A phenylalanine on a β-strand, with two arginines and a cysteine-bearing loop nearby, marked the binding site on the target, a bacterial lipoyl-binding domain-containing protein. The binder was a minibinder of 77 residues. All structures and outcomes here were computed from models of the interface, and none was measured.

Target sequence: MQLRIPVALQDENVKCDVRGLEIEVGQQINSGDYIAELRYEVLSDVPLDCPVVLFGDLIAQAGGTVISIATELTGPMGMVIAEIGEETGDFPVTFETM

Starting binder: GQYSLVDDDGKERRFALSPSMLNLPEGKSLKLFMQLGVDENGDEKLAEIEVTAEKDKNGEPTLRPVPKRIFKRKRRR

Folding the sequences together gives this model.
């Protein structure tokens, strides 16, 4: 199953960073386990003083073995950040905003 | 839309946020942050903003930002 950055905002003009990743290849994860912190930065084509950001925690909602972790942990919403188990589909997670 | 707040040094800080981006029901609020800066250690200075979805005089979607606090947060690795 593919573990993806949640689509938490309705606009594609967002840069996401995965921070503090607490999973590693070969690890058995369980429902309720902490995966990472996510930072969503709202991008603007207008020069502004400060970016607007959304923070939150990515929490597992199922179990599985970590098969692989993405090399790049910065990108758009929906980007795959890890492969969990052998099954097809999206790995269930919750995003708990700070 | 474009909005502003005054930081703890008295400086006006501008930001952009679209009501449609949040998909927030009228009367509901969301906690967001302005990143005011990053220090030499990578620690982030943040202004916490409560953003409430409202309608303007013409019935068009708008946001009401309310600054709550300014703090520094250690960046996770």
């Amino acid at each position: 199953m593919q573990l993806r950055i949640p689509v938490a905002l309705q606009d594609e003009n967002v840069k996401c960073d995965v921070r503090g990743l607490e999973i590693e290849v070969g690890q058995q994860i369980n429902s309720g386990d902490y995966i990472a912190e996510l930072r969503y930065e709202v991008l603007s084509d207008v020069p502004l003083d400060c970016p607007v950001v959304l923070f939150g925690d990515l929490i597992a909602q199922a179990g599985g073995t970590v098969i692989s972790i993405a090399t790049e942990l910065t990108g758009p919403m929906g980007m795959v950040i890890a492969e969990i188990g052998e099954e097809t589909g999206d790995f269930p997670v919750t995003f708990e905003t700070m | 839309g474009q909005y502003s707040l005054v930081d703890d040094d008295g400086k006006e800080r501008r930001f952009a946020l679209s009501p449609s981006m949040l998909n927030l029901p009228e009367g509901k609020s969301l906690k967001l942050f302005m990143q005011l800066g990053v220090d030499e250690n990578g620690d982030e200075k943040l202004a916490e903003i409560e953003v409430t979805a409202e309608k303007d005089k013409n019935g068009e979607p708008t946001l009401r930002p309310v600054p709550k606090r300014i703090f520094k947060r250690k960046r996770r690795r």

At the start, the binder's third strand paired with the target's backbone, F33 hydrogen-bonding to target V53 and Q35 to target P51. Binder F33 and L46 rested against the phenylalanine, target F55, while binder F15 and L32 covered target V52. Binder E44 formed salt bridges with the arginines, target R19 and R39. Each variant carried several edits to the binder and was compared with its parent, the best design up to that point.

The first variant combined L32F, F33Q, L36W and R73K, and predicted affinity fell. On the third strand, Q33 kept the backbone bond to target V53 but lost the packing against target F55, probably because an amide is a poor substitute for an aromatic ring. New contacts from F32 to target L9, W36 to target C50 and K73 to target F55 and M98 did not rescue the variant.

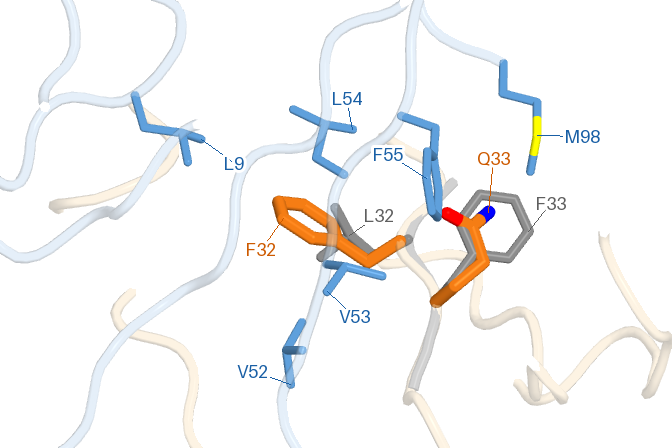
F33Q and L32F beside target L9, V52, V53, F55 and M98, with old side chains in gray, new ones in orange and target residues in blue. In every panel, a dashed line is a polar contact in that particular model; a bond that most other predictions lack is treated as absent in the text.

With R14L, F15Y, K31R and F33V, predicted affinity decreased sharply. Leucine at second-strand position 14 could not keep the salt bridge to target D49, and R31 no longer lay against target M98, though it still bonded to that residue's backbone. V33 and Y15 retained their predecessors' partners, so the cost may have been spread over several positions.

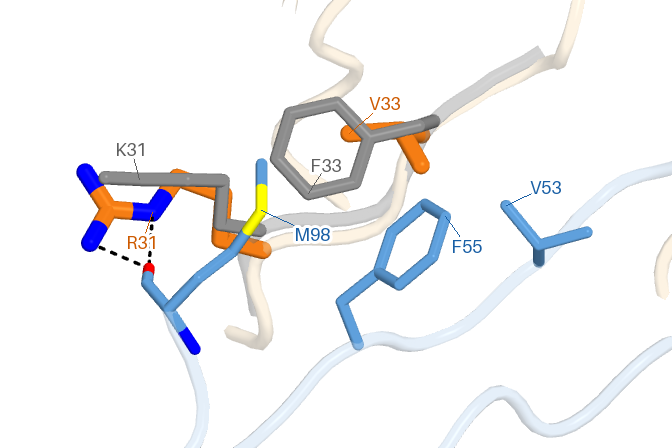
F33V and K31R with target V53, F55 and M98.

Next came L17I, L32M, E44Q and L46M, and predicted affinity decreased. Removing the charge from fourth-strand E44 abolished its salt bridges to target R19 and R39, leaving the glutamine without a steady partner. M32 also held target V52 but let go of target L54. Either loss could have contributed.

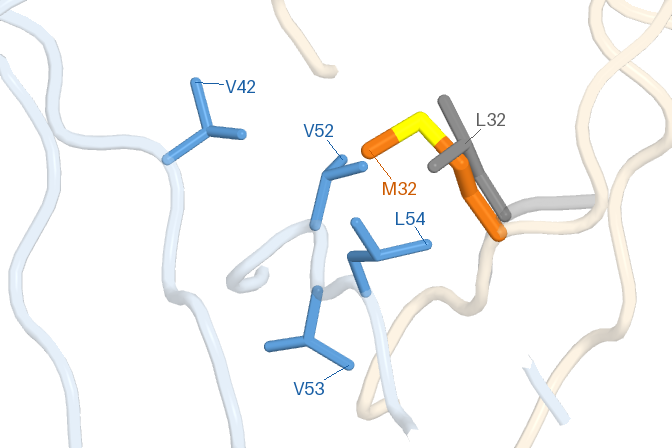
L32M among target V42, V52, V53 and L54.

Q2N, K31H, F33Y and L36N together made predicted affinity fall steeply. H31 gave up both the hydrogen bond and the packing that lysine had made with target M98, the last residue of that chain. Y33 preserved the phenylalanine's contacts and added its own bond to the backbone of target M98, so the contacts cast more suspicion on the loss of the long, charged lysine.

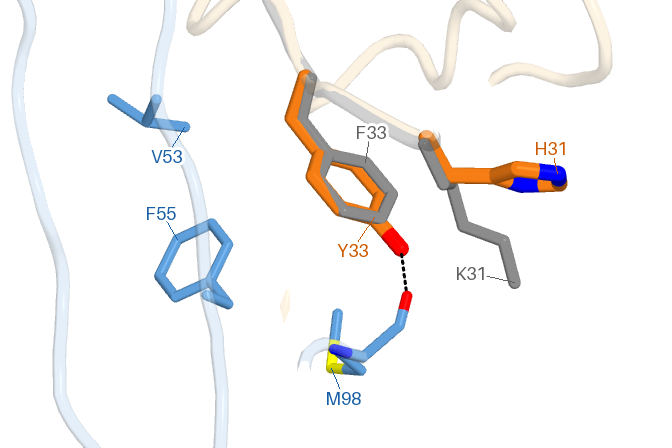
F33Y and K31H near target V53, F55 and M98.

The variant carrying F15V, K31Y, Q35Y and E44W showed a large decrease in predicted affinity. It could not be placed reliably on the target, so its contacts were unknown. In the parent, Q35 and E44 had both engaged target R39, and bulky aromatics plausibly suited that polar patch badly, although the side chains meeting target V52 and M98 had changed too.

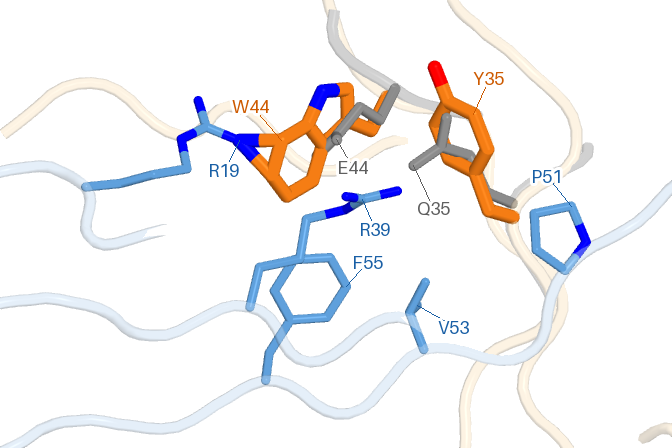
Q35Y and E44W with target R19, R39, P51, V53 and F55.

With S20E and R75P, predicted affinity rose. In the binder's tail, R75 had pressed a positive charge close to target R19, whereas proline only brushed that residue. Relief of this repulsion was the likely benefit, since loop position 20 merely grazed target Q10 before and after. Although E44 lost its salt bridge to target R39, this variant became the parent.

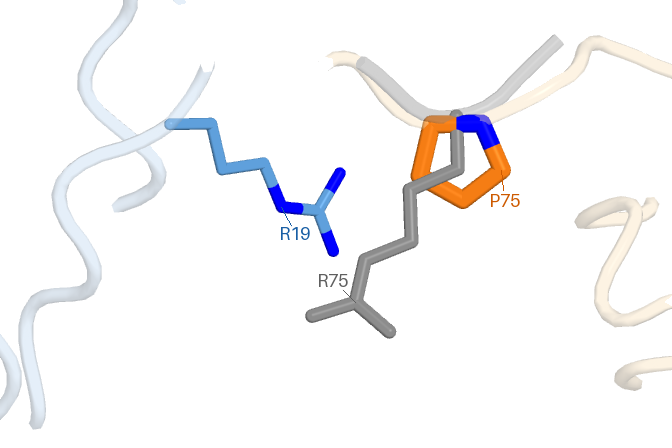
R75P next to target R19.

Q2L, A16G, N23F and L30Y followed, and predicted affinity fell a long way. In the loop, F23 extended its contact from target Q10 to target A8 and L9, but Y30, on the third strand, lost the leucine's packing against target L54 and T97. Glycine may also have loosened the second strand, since its flexible backbone generally favors sheets poorly.

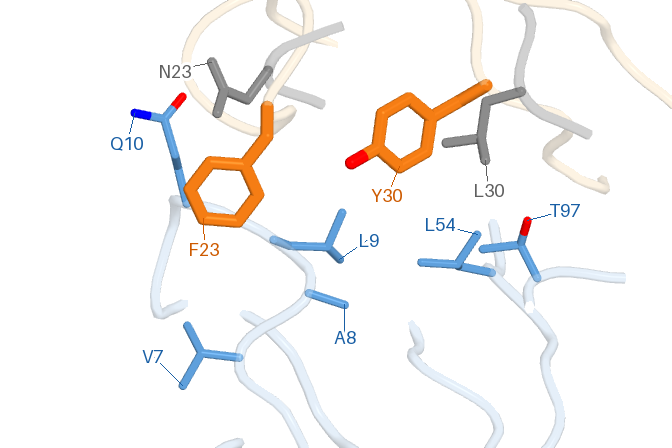
N23F and L30Y with target A8, L9, Q10, L54 and T97.

Pairing K31Q with R76Y decreased predicted affinity. In the tail, R76 had made a salt bridge to target E22 and a hydrogen bond to target Y34, and tyrosine kept neither, though it still lay against target R19 and E37. Q31 meanwhile drew back from target M98. A positive side chain seemed the better match for the acidic patch around the tail, but the two effects could not be separated.

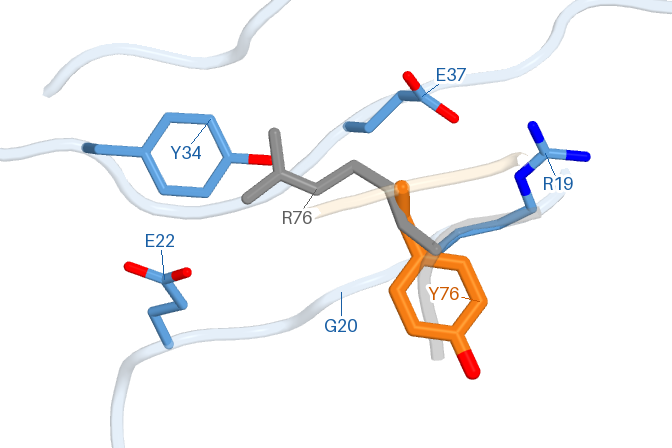
R76Y among target R19, G20, E22, Y34 and E37.

Q2I, R14Q, M21Q and N23G increased predicted affinity. In the binder's loop, Q21 gave up the methionine's packing against target L9 and V42 but added a backbone bond to target D11 beside the one to target Q10. Binder E20 also bonded to target Q10, perhaps because the nearby glycine let the loop settle. On the first strand, I2 found a nonpolar partner in target L48, while Q14 and R13 engaged target D49 through a hydrogen bond and a salt bridge respectively. All four edits were carried forward.

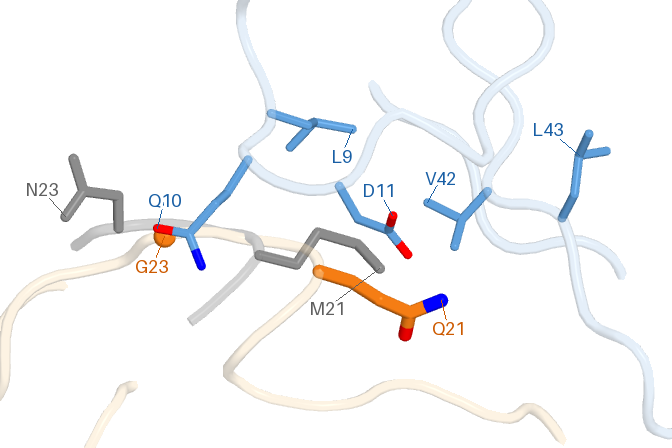
M21Q and N23G beside target L9, Q10, D11 and V42.

After M34A, K45R, K57A and R73H, predicted affinity rose. On the fifth strand, H73 exchanged the arginine's salt bridge with target E37 for a hydrogen bond, stayed against target F55 and removed a like charge from the vicinity of target R19. This echoed R75P and again suggested relief of repulsion. A34 largely withdrew from target C50, and positions 45 and 57 had no stable contacts before or after. The new parent kept all four edits.

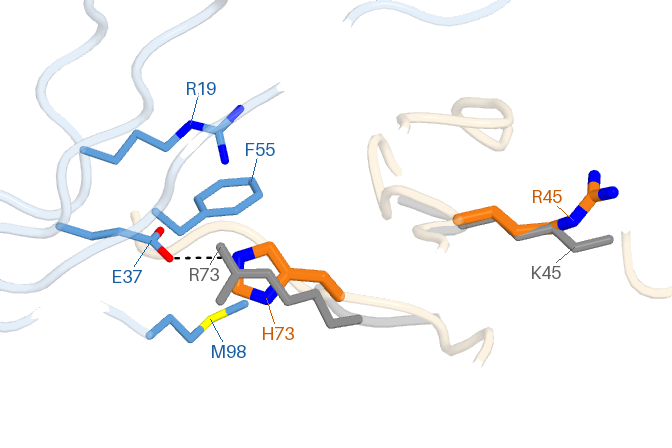
R73H and K45R with target R19, E37, F55 and M98.

Two alanine edits, F15A and G23A, brought a fall in predicted affinity. The second-strand ring of F15 had covered target V52, which a methyl group could scarcely reach. The loop also lost its recently gained bonds from E20 to target Q10 and from Q21 to target D11, consistent with a need for glycine's flexibility at position 23.

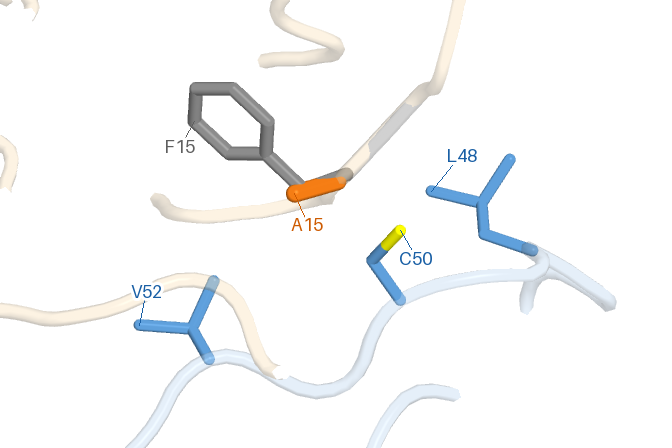
F15A near target L48, C50 and V52.

For L22S, L32Q, F33Q and R77E, predicted affinity decreased greatly. The backbone bond from position 33 survived, but Q32 lost target L54, and Q33 lost target F55 and M98 while settling against target V53. Polar side chains probably covered this hydrophobic stretch poorly. Next to S22, the loop also lost its bonds to target Q10.

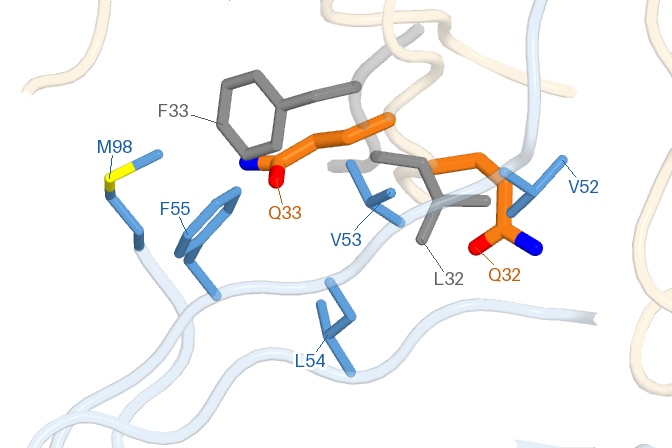
F33Q and L32Q along target V52, V53, L54, F55 and M98.

R13L, L30F, L36N and H73F were tried together, and predicted affinity fell sharply. On the second strand, L13 still lay against target D49 and C50 but could not form the salt bridge. F73, lacking histidine's ring nitrogens, lost the hydrogen bond to target E37 and left target F55 as well. At both positions a nonpolar group had replaced the partner of an acidic target residue, a plausible source of the decline.

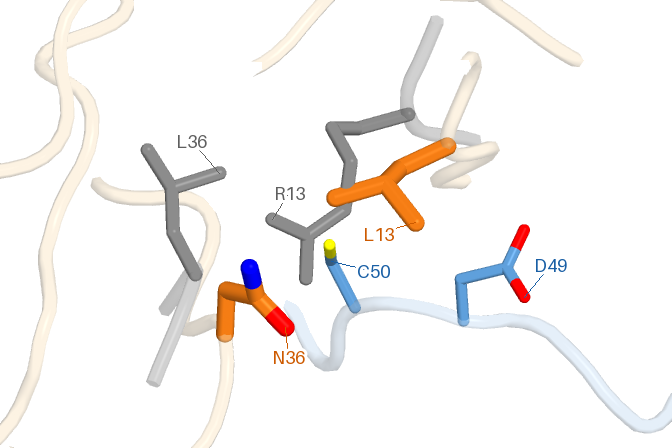
R13L and L36N beside target D49 and C50.

The combination of F15L, L36E, L46V and P75D produced a steep decrease in predicted affinity. No dependable model of the complex emerged, so contacts could not explain the result. In the parent, F15 and L46 had covered target V52 and F55, and shrinking both may have undermined the hydrophobic center of the interface.

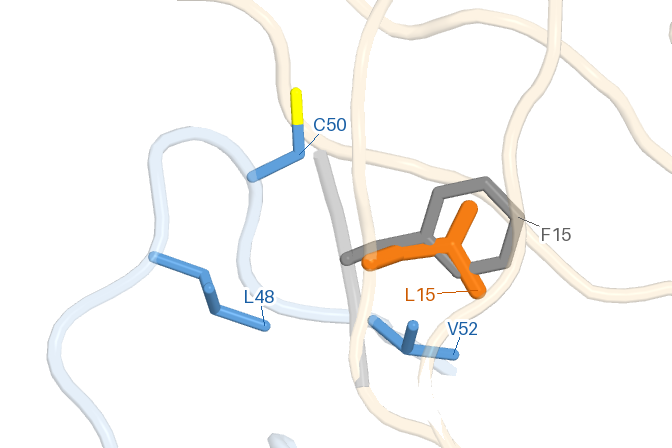
F15L with target L48, C50 and V52.

With A16M, Q21N, L22Y and L30A, predicted affinity fell heavily. N21, one methylene shorter than glutamine, lost target V42 and the backbone bond to target D11. M16 and Y22 gained packing against target L48 and L9 respectively, but the unedited F33 slipped off target F55. Added contact at the edges apparently did not make up for a disturbed loop and center.

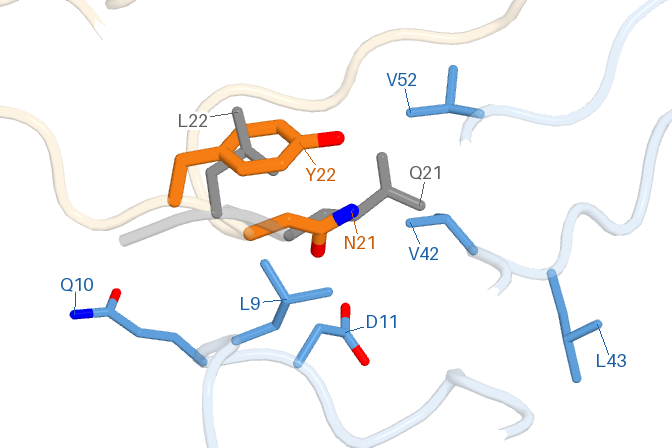
Q21N and L22Y near target L9, Q10, D11 and V42.

A16L and Q35D led to a decrease in predicted affinity. D35 kept its backbone pairing with target P51 and turned the hydrogen bond to target R39 into a salt bridge, while L16 remained as peripheral as the alanine. These local contacts did not explain the outcome. Losses farther away, including the tail's hold on target R19 and G20, may have mattered more.

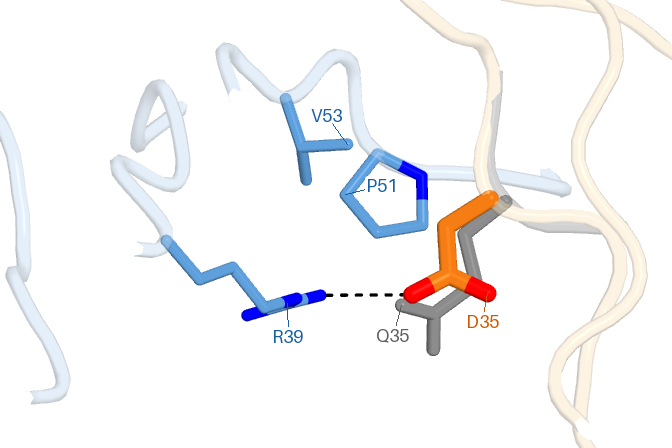
Q35D with target R39, P51 and V53.

When F33H was paired with R77P, predicted affinity decreased by a wide margin. H33 maintained the strand pairing and its contact with target M98 but no longer reached target F55, and binder Q35 lost its bond to target R39. Since P77 gained a backbone bond to target G20, the smaller, more polar ring at position 33 was the likelier cause.

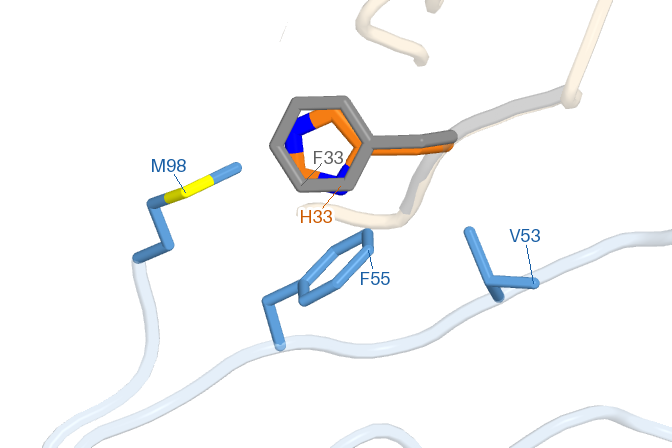
F33H beside target V53, F55 and M98.

A variant with A16V, K31M, L46F and R77I gave a large fall in predicted affinity. M31, without lysine's amino group, lost the bond to target M98 and most of the packing there. V16 gained contact with target L48 as binder I2 lost it, suggesting an exchange with little net benefit. F46 reached target V53 as well as target F55, but this did not offset the other changes.

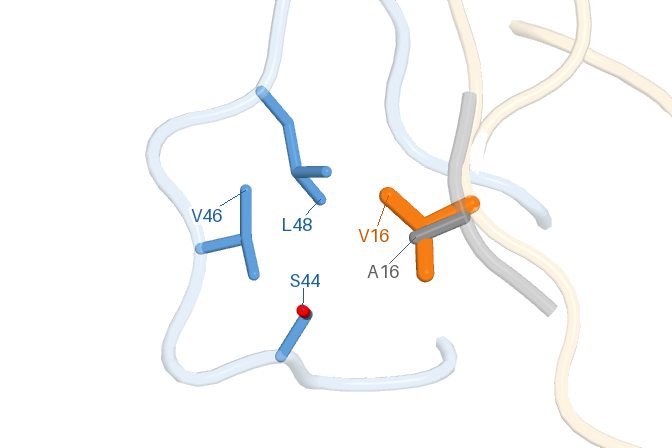
A16V near target S44, V46 and L48.

The best design overall was therefore the parent that had accumulated Q2I, R14Q, S20E, M21Q, N23G, M34A, K45R, K57A, R73H and R75P. Its predicted affinity had risen far above that of the start, and its interface was modelled with confidence.

Final binder: GIYSLVDDDGKERQFALSPEQLGLPEGKSLKLFAQLGVDENGDERLAEIEVTAEKDANGEPTLRPVPKRIFKHKPRR

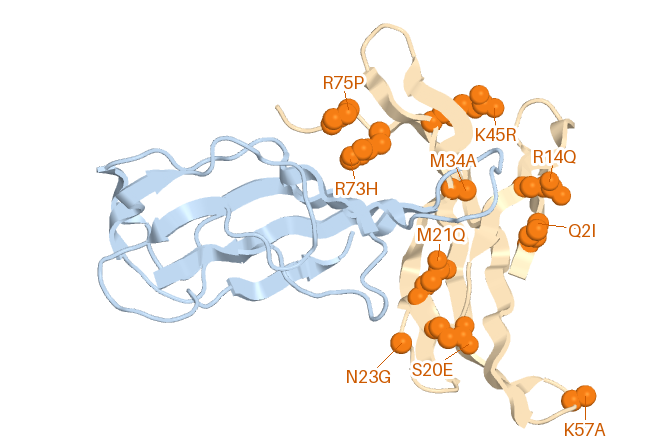
The whole final complex, with the target in pale blue, the binder in pale orange and side chains that differ from the start as orange spheres.

Because edits always came in groups, the preference at any one position remained an inference. Taken together, the predictions favored a binder strand paired with target P51 and V53 and surrounded by hydrophobic side chains: phenylalanine at 33 against target F55 and M98, leucine at 32 against target V52 and L54, phenylalanine at 15 over target V52, and leucine at 46 beside target F55. Around that center they favored matched polar partners, with binder K31 for the backbone of target M98, Q35 for target R39, E44 for target R19 and R39, R13 for target D49, H73 for target E37, and R76 for target E22 and Y34. At the edges, they favored nonpolar I2 against target L48 and a loop carrying Q21 and G23 that bonded to the backbone of target Q10 and D11.

The predictions argued against arginine at binder positions 73 and 75, close to target R19, against smaller or more polar residues in the hydrophobic center, and against stripping charged target residues of their partners. Extra bulk at the rim did not raise predicted affinity when established contacts were lost along with it.